The target is a DUF427 domain-containing protein from Actinomycetes.

Target sequence: MSTPDRPHLVPGPDHPIDIEPSSTRVVVTSGDATIADTTHALRLQESTYPPVYYLPPDAVNWEVLQRTDTRTYCPYKGEASYYSVHTPEGTIEDAVWTYEDPYPAVSQIARHLAFYPDRVDITAQ

Starting minibinder: RLLRLRAISVEELRRLQAEGRDLPVPPQPVKPEKNNPYAFPDKNGEFLIMSSEGYFYRVTEADAEAIKAGKLRFLSEKDGELEIEIL

Computed backbone of the complex, before any changes:
Amino acid sequence: MSTPDRPHLVPGPDHPIDIEPSSTRVVVTSGDATIADTTHALRLQESTYPPVYYLPPDAVNWEVLQRTDTRTYCPYKGEASYYSVHTPEGTIEDAVWTYEDPYPAVSQIARHLAFYPDRVDITAQ
Amino acid sequence: RLLRLRAISVEELRRLQAEGRDLPVPPQPVKPEKNNPYAFPDKNGEFLIMSSEGYFYRVTEADAEAIKAGKLRFLSEKDGELEIEIL
Repeated sequence: MSTPDRPHLVPGPDHPIDIEPSSTRVVVTSGDATIADTTHALRLQESTYPPVYYLPPDAVNWEVLQRTDTRTYCPYKGEASYYSVHTPEGTIEDAVWTYEDPYPAVSQIARHLAFYPDRVDITAQ
Repeated sequence: RLLRLRAISVEELRRLQAEGRDLPVPPQPVKPEKNNPYAFPDKNGEFLIMSSEGYFYRVTEADAEAIKAGKLRFLSEKDGELEIEIL
């Protein structure tokens, strides 16, 4: 077999992934526009990285999101789908990712939305 | 200069993981059209990067530093074969 399959890795002591509900208020904005605002995010802690907040789909302003054909793959989480954000200042391409059918180890984040902090403003209080 | 790489097999990745090697999986998905600035090179002269398709590639230390710094142009990735230009 000259082409390897995409790897599927399971979290463990060498690469832990912990997901917990958080009551921290997470607000996602771009300029004056509020994209999401919730106290029901999931806080994902992976290895030694800063946490990533995964927001429930009912907390997100879907009127400004456009699903794109972009896909990426994480060997621990599975395939990610993407949304762009439409703002009055323009479109922020592929600023949002989600795992629609993640691997079992991270099933809790299924269909939750995460945002690139260098593309939108994320506050967690 | 042009760098053409073939992905590390899943079997080898599991062996590296079993040896306690932390694989370079970035905290955010690698953007498809940009190089992976979140790659985490190994310090033993064997450096690994991960692509947006989740394949891992072995590179030199110098190339890993250039990739970490974003000093590359992504050309293609198909079926575990990666082509990039180191700037």

None of these binders was made or tested, so every structure and binding effect here is a prediction.

## Variant 1: positions 28, 40 and 51

The first edits to the binder were glutamine 28 to leucine, phenylalanine 40 to isoleucine and serine 51 to threonine. Loop residue Gln28 lay against the target's Trp97, Tyr116 and Pro117, while the other two only grazed the target.

Predicted affinity improved, and this variant became the template for further edits. Leu28 kept the same neighbors, whose rings plausibly suited a hydrocarbon better than an amide. Ile40 and Thr51 made no lasting contact, though either may have contributed.

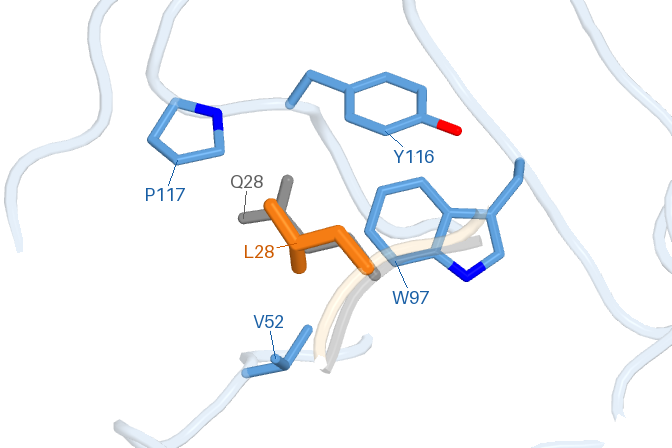
Glutamine 28 (gray) to leucine (orange), with target Val52, Trp97, Tyr116 and Pro117 in blue. Each close-up shows one of several predicted models, with close polar atoms joined by dashes; the discussion ignores those that don't recur across predictions.

## Variant 2: positions 13 and 53

Next came leucine 13 to phenylalanine and glutamate 53 to methionine. Leu13, in the binder's first helix, touched target Pro7, and loop residue Glu53 formed a salt bridge with target Arg6.

With these edits applied, binding was predicted to weaken, and the template stayed. Phe13 also reached target Leu9, and Met53 made a backbone hydrogen bond to target Arg6. Losing the salt bridge, or binder Gln17's hydrogen bond to target Tyr76, might have mattered, but the contacts did not establish either as the cause.

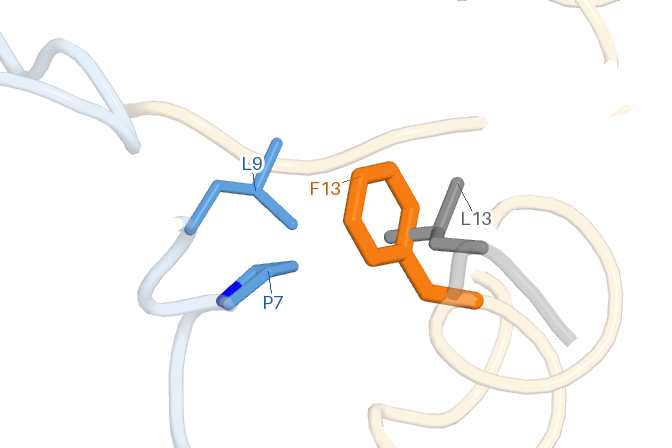
Leucine 13 to phenylalanine, with target Pro7 and Leu9.

## Variant 3: positions 22 and 53

Two loop edits followed: aspartate 22 to glutamate and glutamate 53 to asparagine. Asp22 brushed target Asp14, and Glu53 paired with target Arg6.

The binder was expected to bind more tightly, and both edits entered the template. Glu22 had no stable contact, and Asn53 only skimmed target Arg6 and Tyr73. The salt bridge was apparently dispensable, though the contacts did not explain the gain.

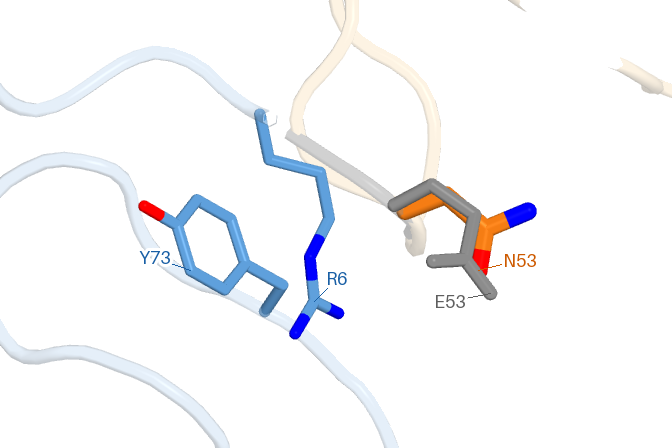
Glutamate 53 to asparagine, with target Arg6 and Tyr73.

## Variant 4: positions 23 and 28

This variant changed leucine 23 to isoleucine and leucine 28 to histidine. Loop residue Leu23 grazed target Leu9, while Leu28 rested on target Trp97, Tyr116 and Pro117.

The prediction was that it might well bind less tightly than the template, so it was dropped. Ile23 settled against target Leu9 and made a backbone hydrogen bond to target Tyr76. His28 kept its neighbors but returned polarity to a patch that probably preferred hydrocarbon.

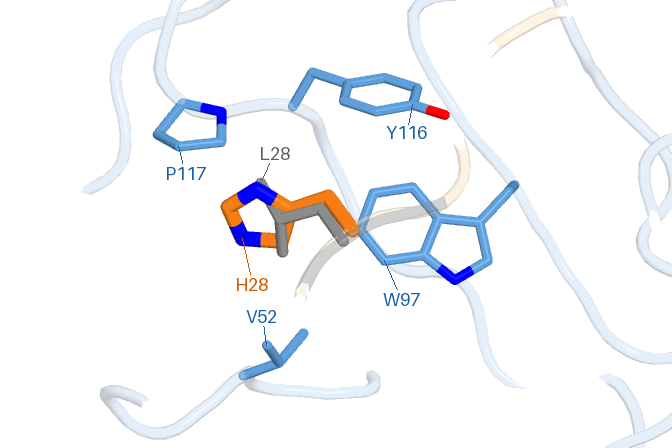
Leucine 28 to histidine, with target Trp97, Tyr116 and Pro117.

## Variant 5: positions 14 and 56

The edits were arginine 14 to glutamine and phenylalanine 56 to glutamine. From the first helix, Arg14 hydrogen-bonded to the backbone of target His8. Phe56, on the third strand, covered target Pro7 and Pro75.

For computed binding, the pair was about neutral, and the template was kept. Both glutamines made only glancing contact, Gln14 with target His8 and Leu9, and Gln56 with target Leu9 and Pro75. Why those losses cost so little was unclear.

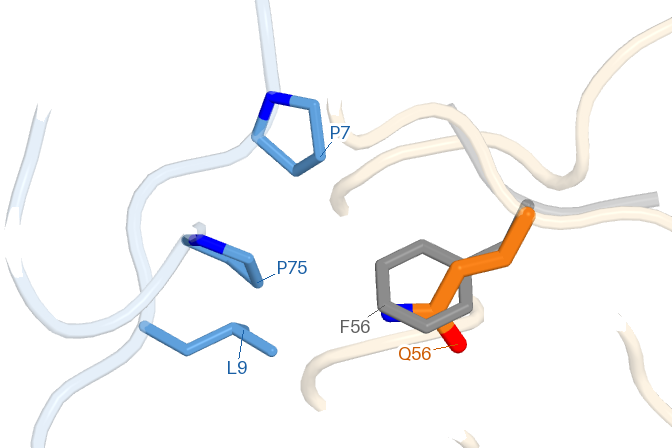
Phenylalanine 56 to glutamine, with target Pro7, Leu9 and Pro75.

## Variant 6: positions 29, 53 and 56

This variant combined proline 29 to methionine, asparagine 53 to glutamate and phenylalanine 56 to tyrosine. Loop residue Pro29 lay on target Trp97 and Tyr116, its backbone hydrogen-bonding to the latter. Asn53 skimmed target Arg6, and Phe56 covered target Pro7 and Pro75.

Modelled binding was far down against the template, and nothing was kept. Tyr56 held both prolines and Glu53 touched only lightly, but Met29 traded its old contacts for target Pro117. Proline's rigid ring may have been holding the loop in place.

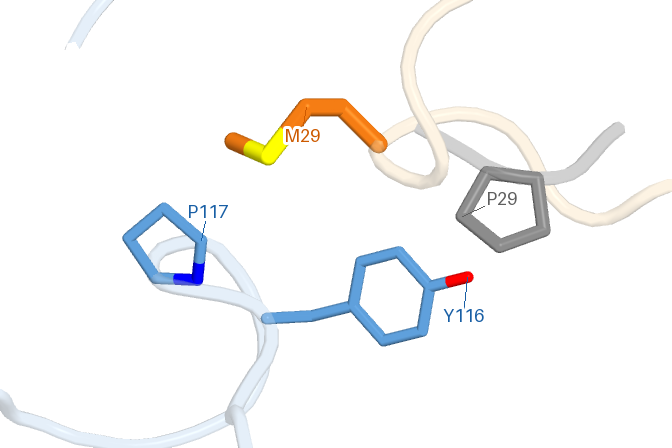
Proline 29 to methionine, with target Tyr116 and Pro117 and the old binder overlaid on the new pose.

## Variant 7: positions 31 and 53

Lysine 31 to tryptophan came with asparagine 53 to isoleucine. Loop residue Lys31 touched target Tyr116 and formed a salt bridge with target Asp118, but also sat against the like-charged target Arg119. Asn53 lay near target Arg6.

Predicted affinity was reduced, so the template stood. Trp31 lay on target Tyr116 and Arg119, and Ile53 made a backbone hydrogen bond to target Arg6. Binder Arg14 lost its bond to target His8, so the new side chains may have shifted the fit.

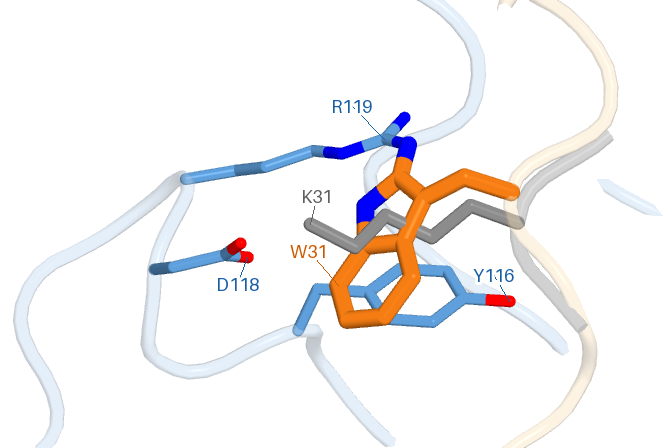
Lysine 31 to tryptophan, with target Tyr116, Asp118 and Arg119.

## Variant 8: positions 14, 55 and 56

The edits were arginine 14 to methionine, tyrosine 55 to phenylalanine and phenylalanine 56 to lysine. Arg14 and strand residue Tyr55 hydrogen-bonded to the target backbone at His8 and Pro4 respectively, and Phe56 covered target Pro7 and Pro75.

Once these were applied, binding was predicted to weaken sharply, and all were discarded. Met14 and Lys56 found no steady partner. Phe55 touched target Arg6 and Pro7 but lacked the hydroxyl for the old bond. Losing these attachments together was probably too much.

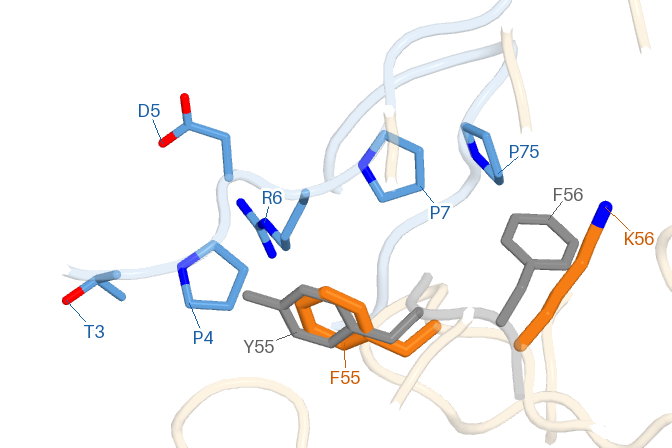
Tyrosine 55 to phenylalanine and phenylalanine 56 to lysine, with target Pro4, Arg6, Pro7 and Pro75.

## Variant 9: positions 14, 23 and 52

Next were arginine 14 to tyrosine, leucine 23 to histidine and serine 52 to asparagine. Arg14 bonded to target His8, and Leu23 grazed target Leu9. Loop residue Ser52 touched target Thr72 and paired backbone to backbone with target Tyr73.

This binder was expected to bind less tightly and was set aside. Both hydrogen bonds survived, and Tyr14 and His23 leaned on target Leu9. The cost may have arisen elsewhere, since binder Pro29 no longer nestled against target Tyr116.

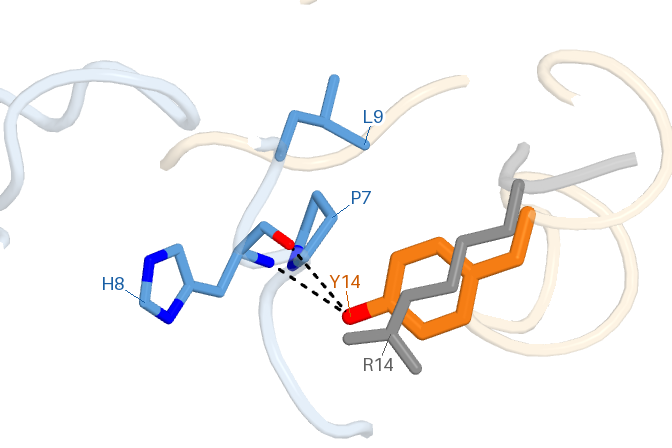
Arginine 14 to tyrosine, with target Pro7, His8 and Leu9.

## Variant 10: positions 54, 56 and 79

This variant took glycine 54 to alanine, phenylalanine 56 to valine and aspartate 79 to alanine. On the third strand, Gly54 brushed target Pro7 and Tyr73, and Phe56 covered target Pro7 and Pro75. Loop residue Asp79 skimmed target Thr3 and Pro4.

As modelled, it might well bind less tightly than the template, which remained. Ala54 gained contact with target Pro7, Tyr73 and Pro75, while Ala79 stayed marginal. Val56 lost both prolines, probably for lack of reach.

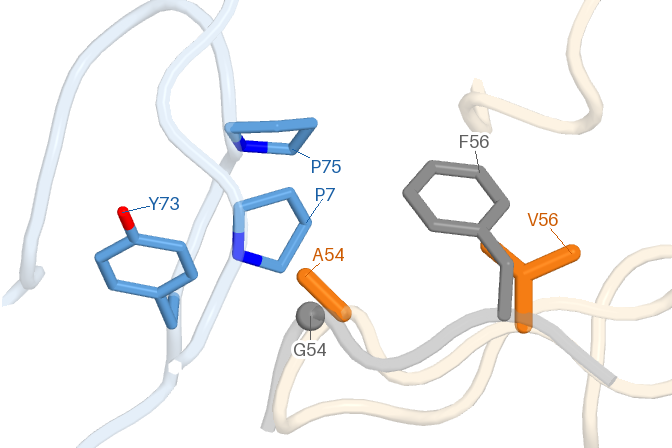
Glycine 54 to alanine and phenylalanine 56 to valine, with target Pro7, Tyr73 and Pro75.

## Variant 11: positions 23 and 52

Leucine 23 to tyrosine was paired with serine 52 to arginine. Leu23 lay just within reach of target Leu9, and Ser52 sat against target Thr72 and Tyr73.

For predicted binding, the pair was very harmful and was dropped. Tyr23 met target Leu9 and made a backbone hydrogen bond to target Tyr76. Arg52 kept the backbone pairing and bonded to the backbone of target Arg71, but left target Thr72. As with asparagine, a larger residue at 52 may have fitted this close approach poorly.

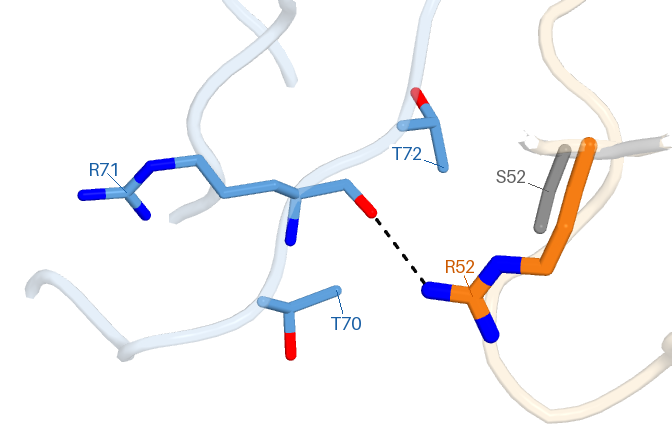
Serine 52 to arginine, with target Thr70, Arg71 and Thr72.

## Variant 12: positions 25 and 29

The edits, in one loop, were valine 25 to alanine and proline 29 to isoleucine. Val25 touched target His15 and Tyr76, with a backbone hydrogen bond to target Tyr49. Pro29 rested on target Trp97 and Tyr116.

Computed binding fell far below that of the template, which was retained. The binder could not be placed reliably, leaving no new contacts to interpret. Shrinking one anchor while freeing the backbone at another may have unseated the loop.

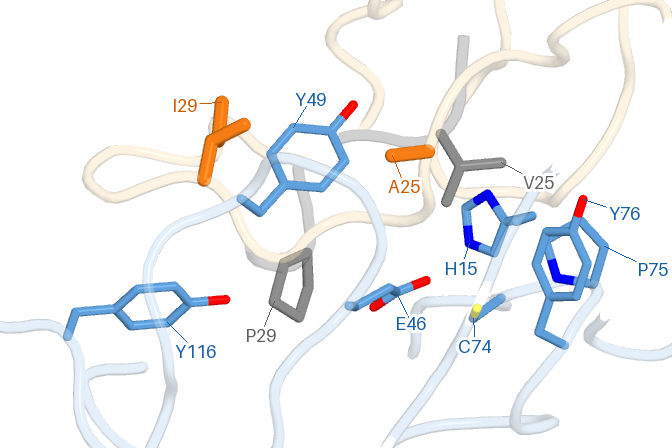
Valine 25 to alanine and proline 29 to isoleucine, with target His15, Tyr49, Tyr76 and Tyr116.

## Variant 13: positions 10, 17 and 28

This variant changed valine 10 to lysine, glutamine 17 to methionine and leucine 28 to valine. In the first helix, Val10 touched target Pro7, while Gln17 touched target Leu9 and hydrogen-bonded to target Tyr76. Leu28 spanned target Trp97, Tyr116 and Pro117.

Predicted affinity was greatly reduced, and the template held. Lys10 had no stable contact, Met17 kept only target Leu9, and Val28 fell short of target Pro117. Thinner packing in both helix and loop was a plausible cause.

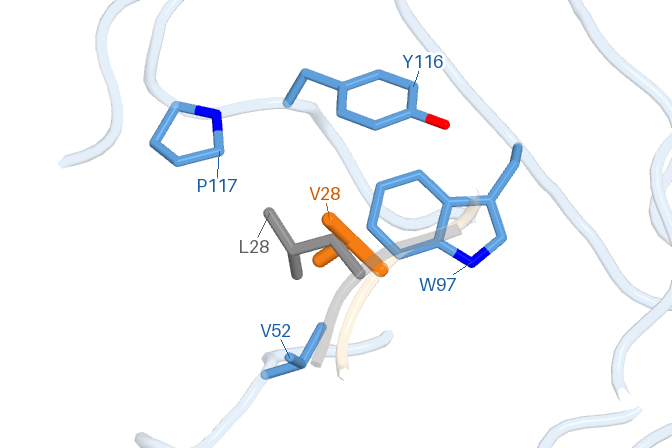
Leucine 28 to valine, with target Trp97, Tyr116 and Pro117.

## Variant 14: positions 13, 27 and 79

The edits were leucine 13 to lysine, proline 27 to methionine and aspartate 79 to leucine. Leu13 lay on target Pro7 and loop residue Pro27 on target Tyr49, while Asp79 brushed target Thr3 and Pro4.

With these in place, binding was predicted to weaken greatly, so none was kept. No trustworthy arrangement of the complex emerged. A charge at a nonpolar contact or a floppier loop could have been responsible.

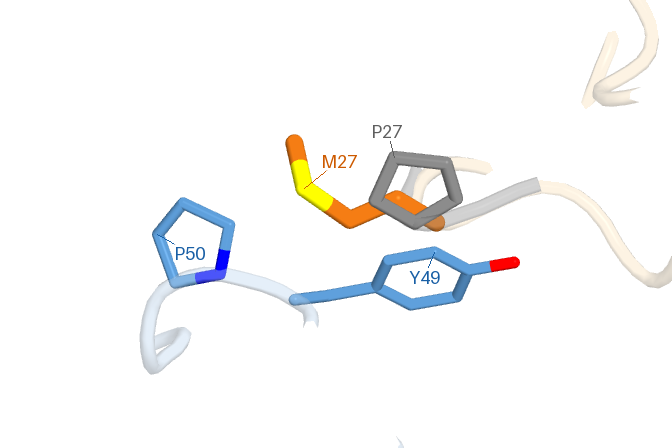
Proline 27 to methionine, with target Tyr49 and Pro50.

## Variant 15: positions 17, 23 and 31

Next came glutamine 17 to lysine, leucine 23 to isoleucine and lysine 31 to leucine. Gln17 contacted target Leu9 and Tyr76, and Leu23 grazed target Leu9. Lys31 lay on target Tyr116, attracted by target Asp118 but close to target Arg119.

The binder was expected to bind more tightly and became the template. Lys17 kept target Leu9 and exchanged the Tyr76 hydrogen bond for a salt bridge with target Asp14, while Ile23 stayed peripheral. Leu31 tucked against target Tyr82, Asp94 and Tyr116. The new charge pair, added packing and relief from repulsion could each have helped.

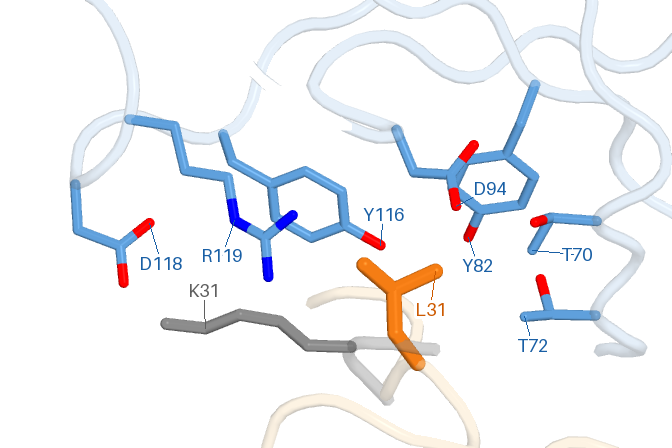
Lysine 31 to leucine, with target Tyr82, Asp94, Tyr116, Asp118 and Arg119.

## Variant 16: positions 25, 28 and 31

This variant combined valine 25 to tyrosine, leucine 28 to histidine and leucine 31 to lysine. Val25 now lay on target Pro75 and Tyr76, Leu28 on the target's Trp97 patch, and Leu31 on target Tyr82, Asp94 and Tyr116.

For modelled binding, the combination was very harmful, and the template stayed. Tyr25 spread onto target Tyr73 and Cys74, and His28 kept its neighbors. Lys31 gave up leucine's contacts and returned beside target Arg119, probably restoring the repulsion.

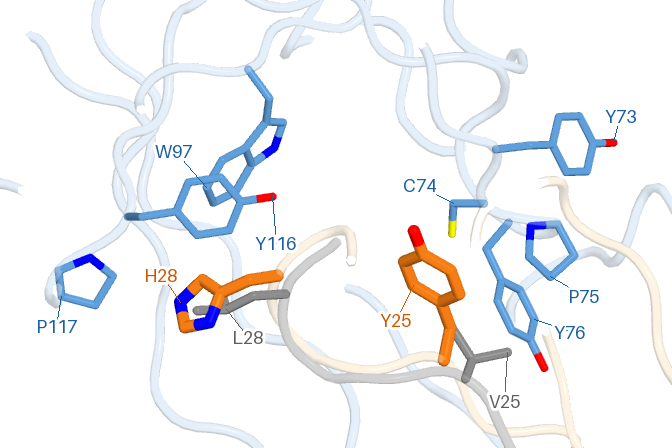
Valine 25 to tyrosine and leucine 28 to histidine, with target Tyr73, Pro75, Tyr76, Trp97 and Tyr116.

## Variant 17: positions 25, 28 and 51

Valine 25 to tyrosine and leucine 28 to histidine appeared again, now with threonine 51 to serine. Val25 and Leu28 sat by target Pro75 and Trp97 respectively, while Thr51, on the second strand, had no steady partner.

By prediction, this variant might well bind less tightly than the template, and it was not adopted. Tyr25 hydrogen-bonded to the backbone of target Tyr73, but binder Met50 lost target Pro75, perhaps through crowding. Contacts at 28 and 51 were unchanged. The milder loss than in variant 16 suggested that Leu31 mattered, although position 51 also differed.

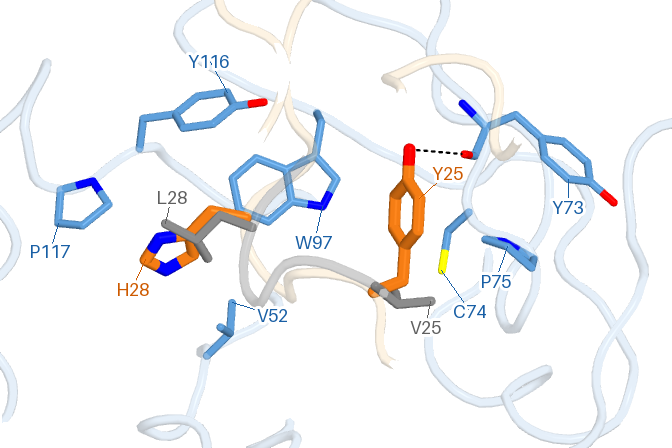
Valine 25 to tyrosine and leucine 28 to histidine, with target Val52, Tyr73, Pro75, Trp97 and Tyr116.

## Variant 18: positions 17, 25 and 34

The edits were lysine 17 to phenylalanine, valine 25 to alanine and lysine 34 to serine. Lys17 paired with target Asp14, Val25 lay on target Pro75 and Tyr76, and loop residue Lys34 brushed target Arg119.

Predicted binding was far down against the template, and the edits were dropped. Phe17 kept target Leu9 without the salt bridge, and Ser34 made no lasting contact. Ala25 and binder Phe56 both lost target Pro75, so poorer packing probably added to the cost.

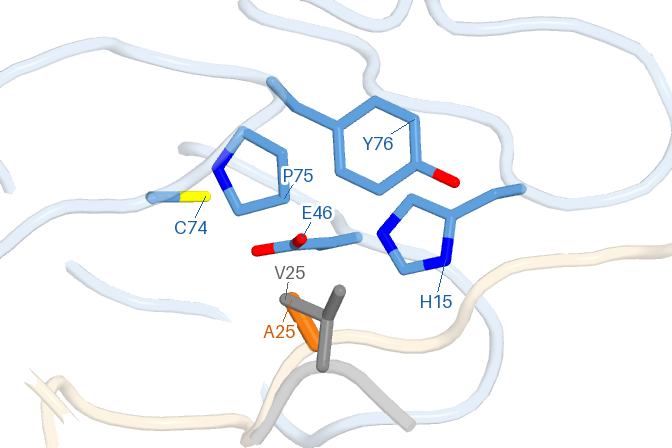
Valine 25 to alanine, with target His15, Pro75 and Tyr76.

## What the predictions favor

The best design was variant 15, predicted to bind far better than the start. It carried the edits of variants 1, 3 and 15.

Final sequence: RLLRLRAISVEELRRLKAEGREIPVPPLPVLPEKNNPYAIPDKNGEFLIMTSNGYFYRVTEADAEAIKAGKLRFLSEKDGELEIEIL

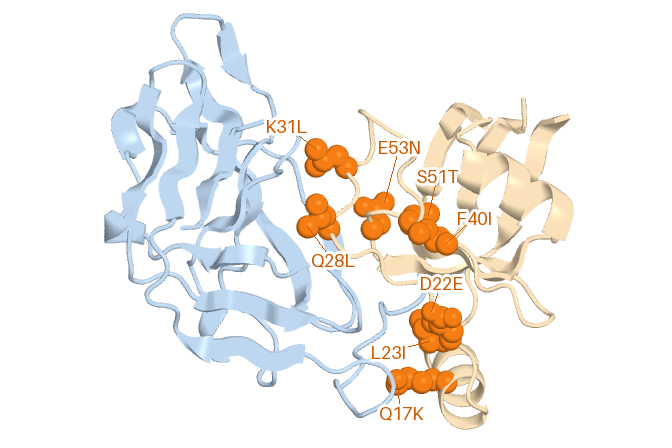
The final complex, with the target pale blue, the binder pale orange and side chains changed from the start as orange spheres.

No edit was tried alone, so preferences at single positions remain inferences. The predictions favor a firm, nonpolar binder loop laid across the target's rings: Val25 on target Pro75 and Tyr76, Pro27 on target Tyr49, Leu28 and Pro29 on target Trp97 and Tyr116, and Leu31 by target Tyr82. Medium aliphatic side chains and prolines suit this stretch, with backbone hydrogen bonds at 25 and 29.

Around target Pro7, they favor nonpolar contact from binder Val10, Leu13 and Phe56, although glutamine was tolerated at 56 in one pairing. Binder Arg14 and Tyr55 add hydrogen bonds to the target backbone, and Lys17 offers a positive charge to target Asp14. Near target Tyr73, the binder fared best with a small serine at 52 and a neutral, polar asparagine at 53.

The predictions argue against replacing the binder's prolines at 27 and 29, shrinking or enlarging Val25, putting a polar or shorter residue at 28, enlarging Ser52, or placing a positive charge beside target Arg119. Added contacts alone were a poor guide, as several variants gained them and still lost predicted affinity.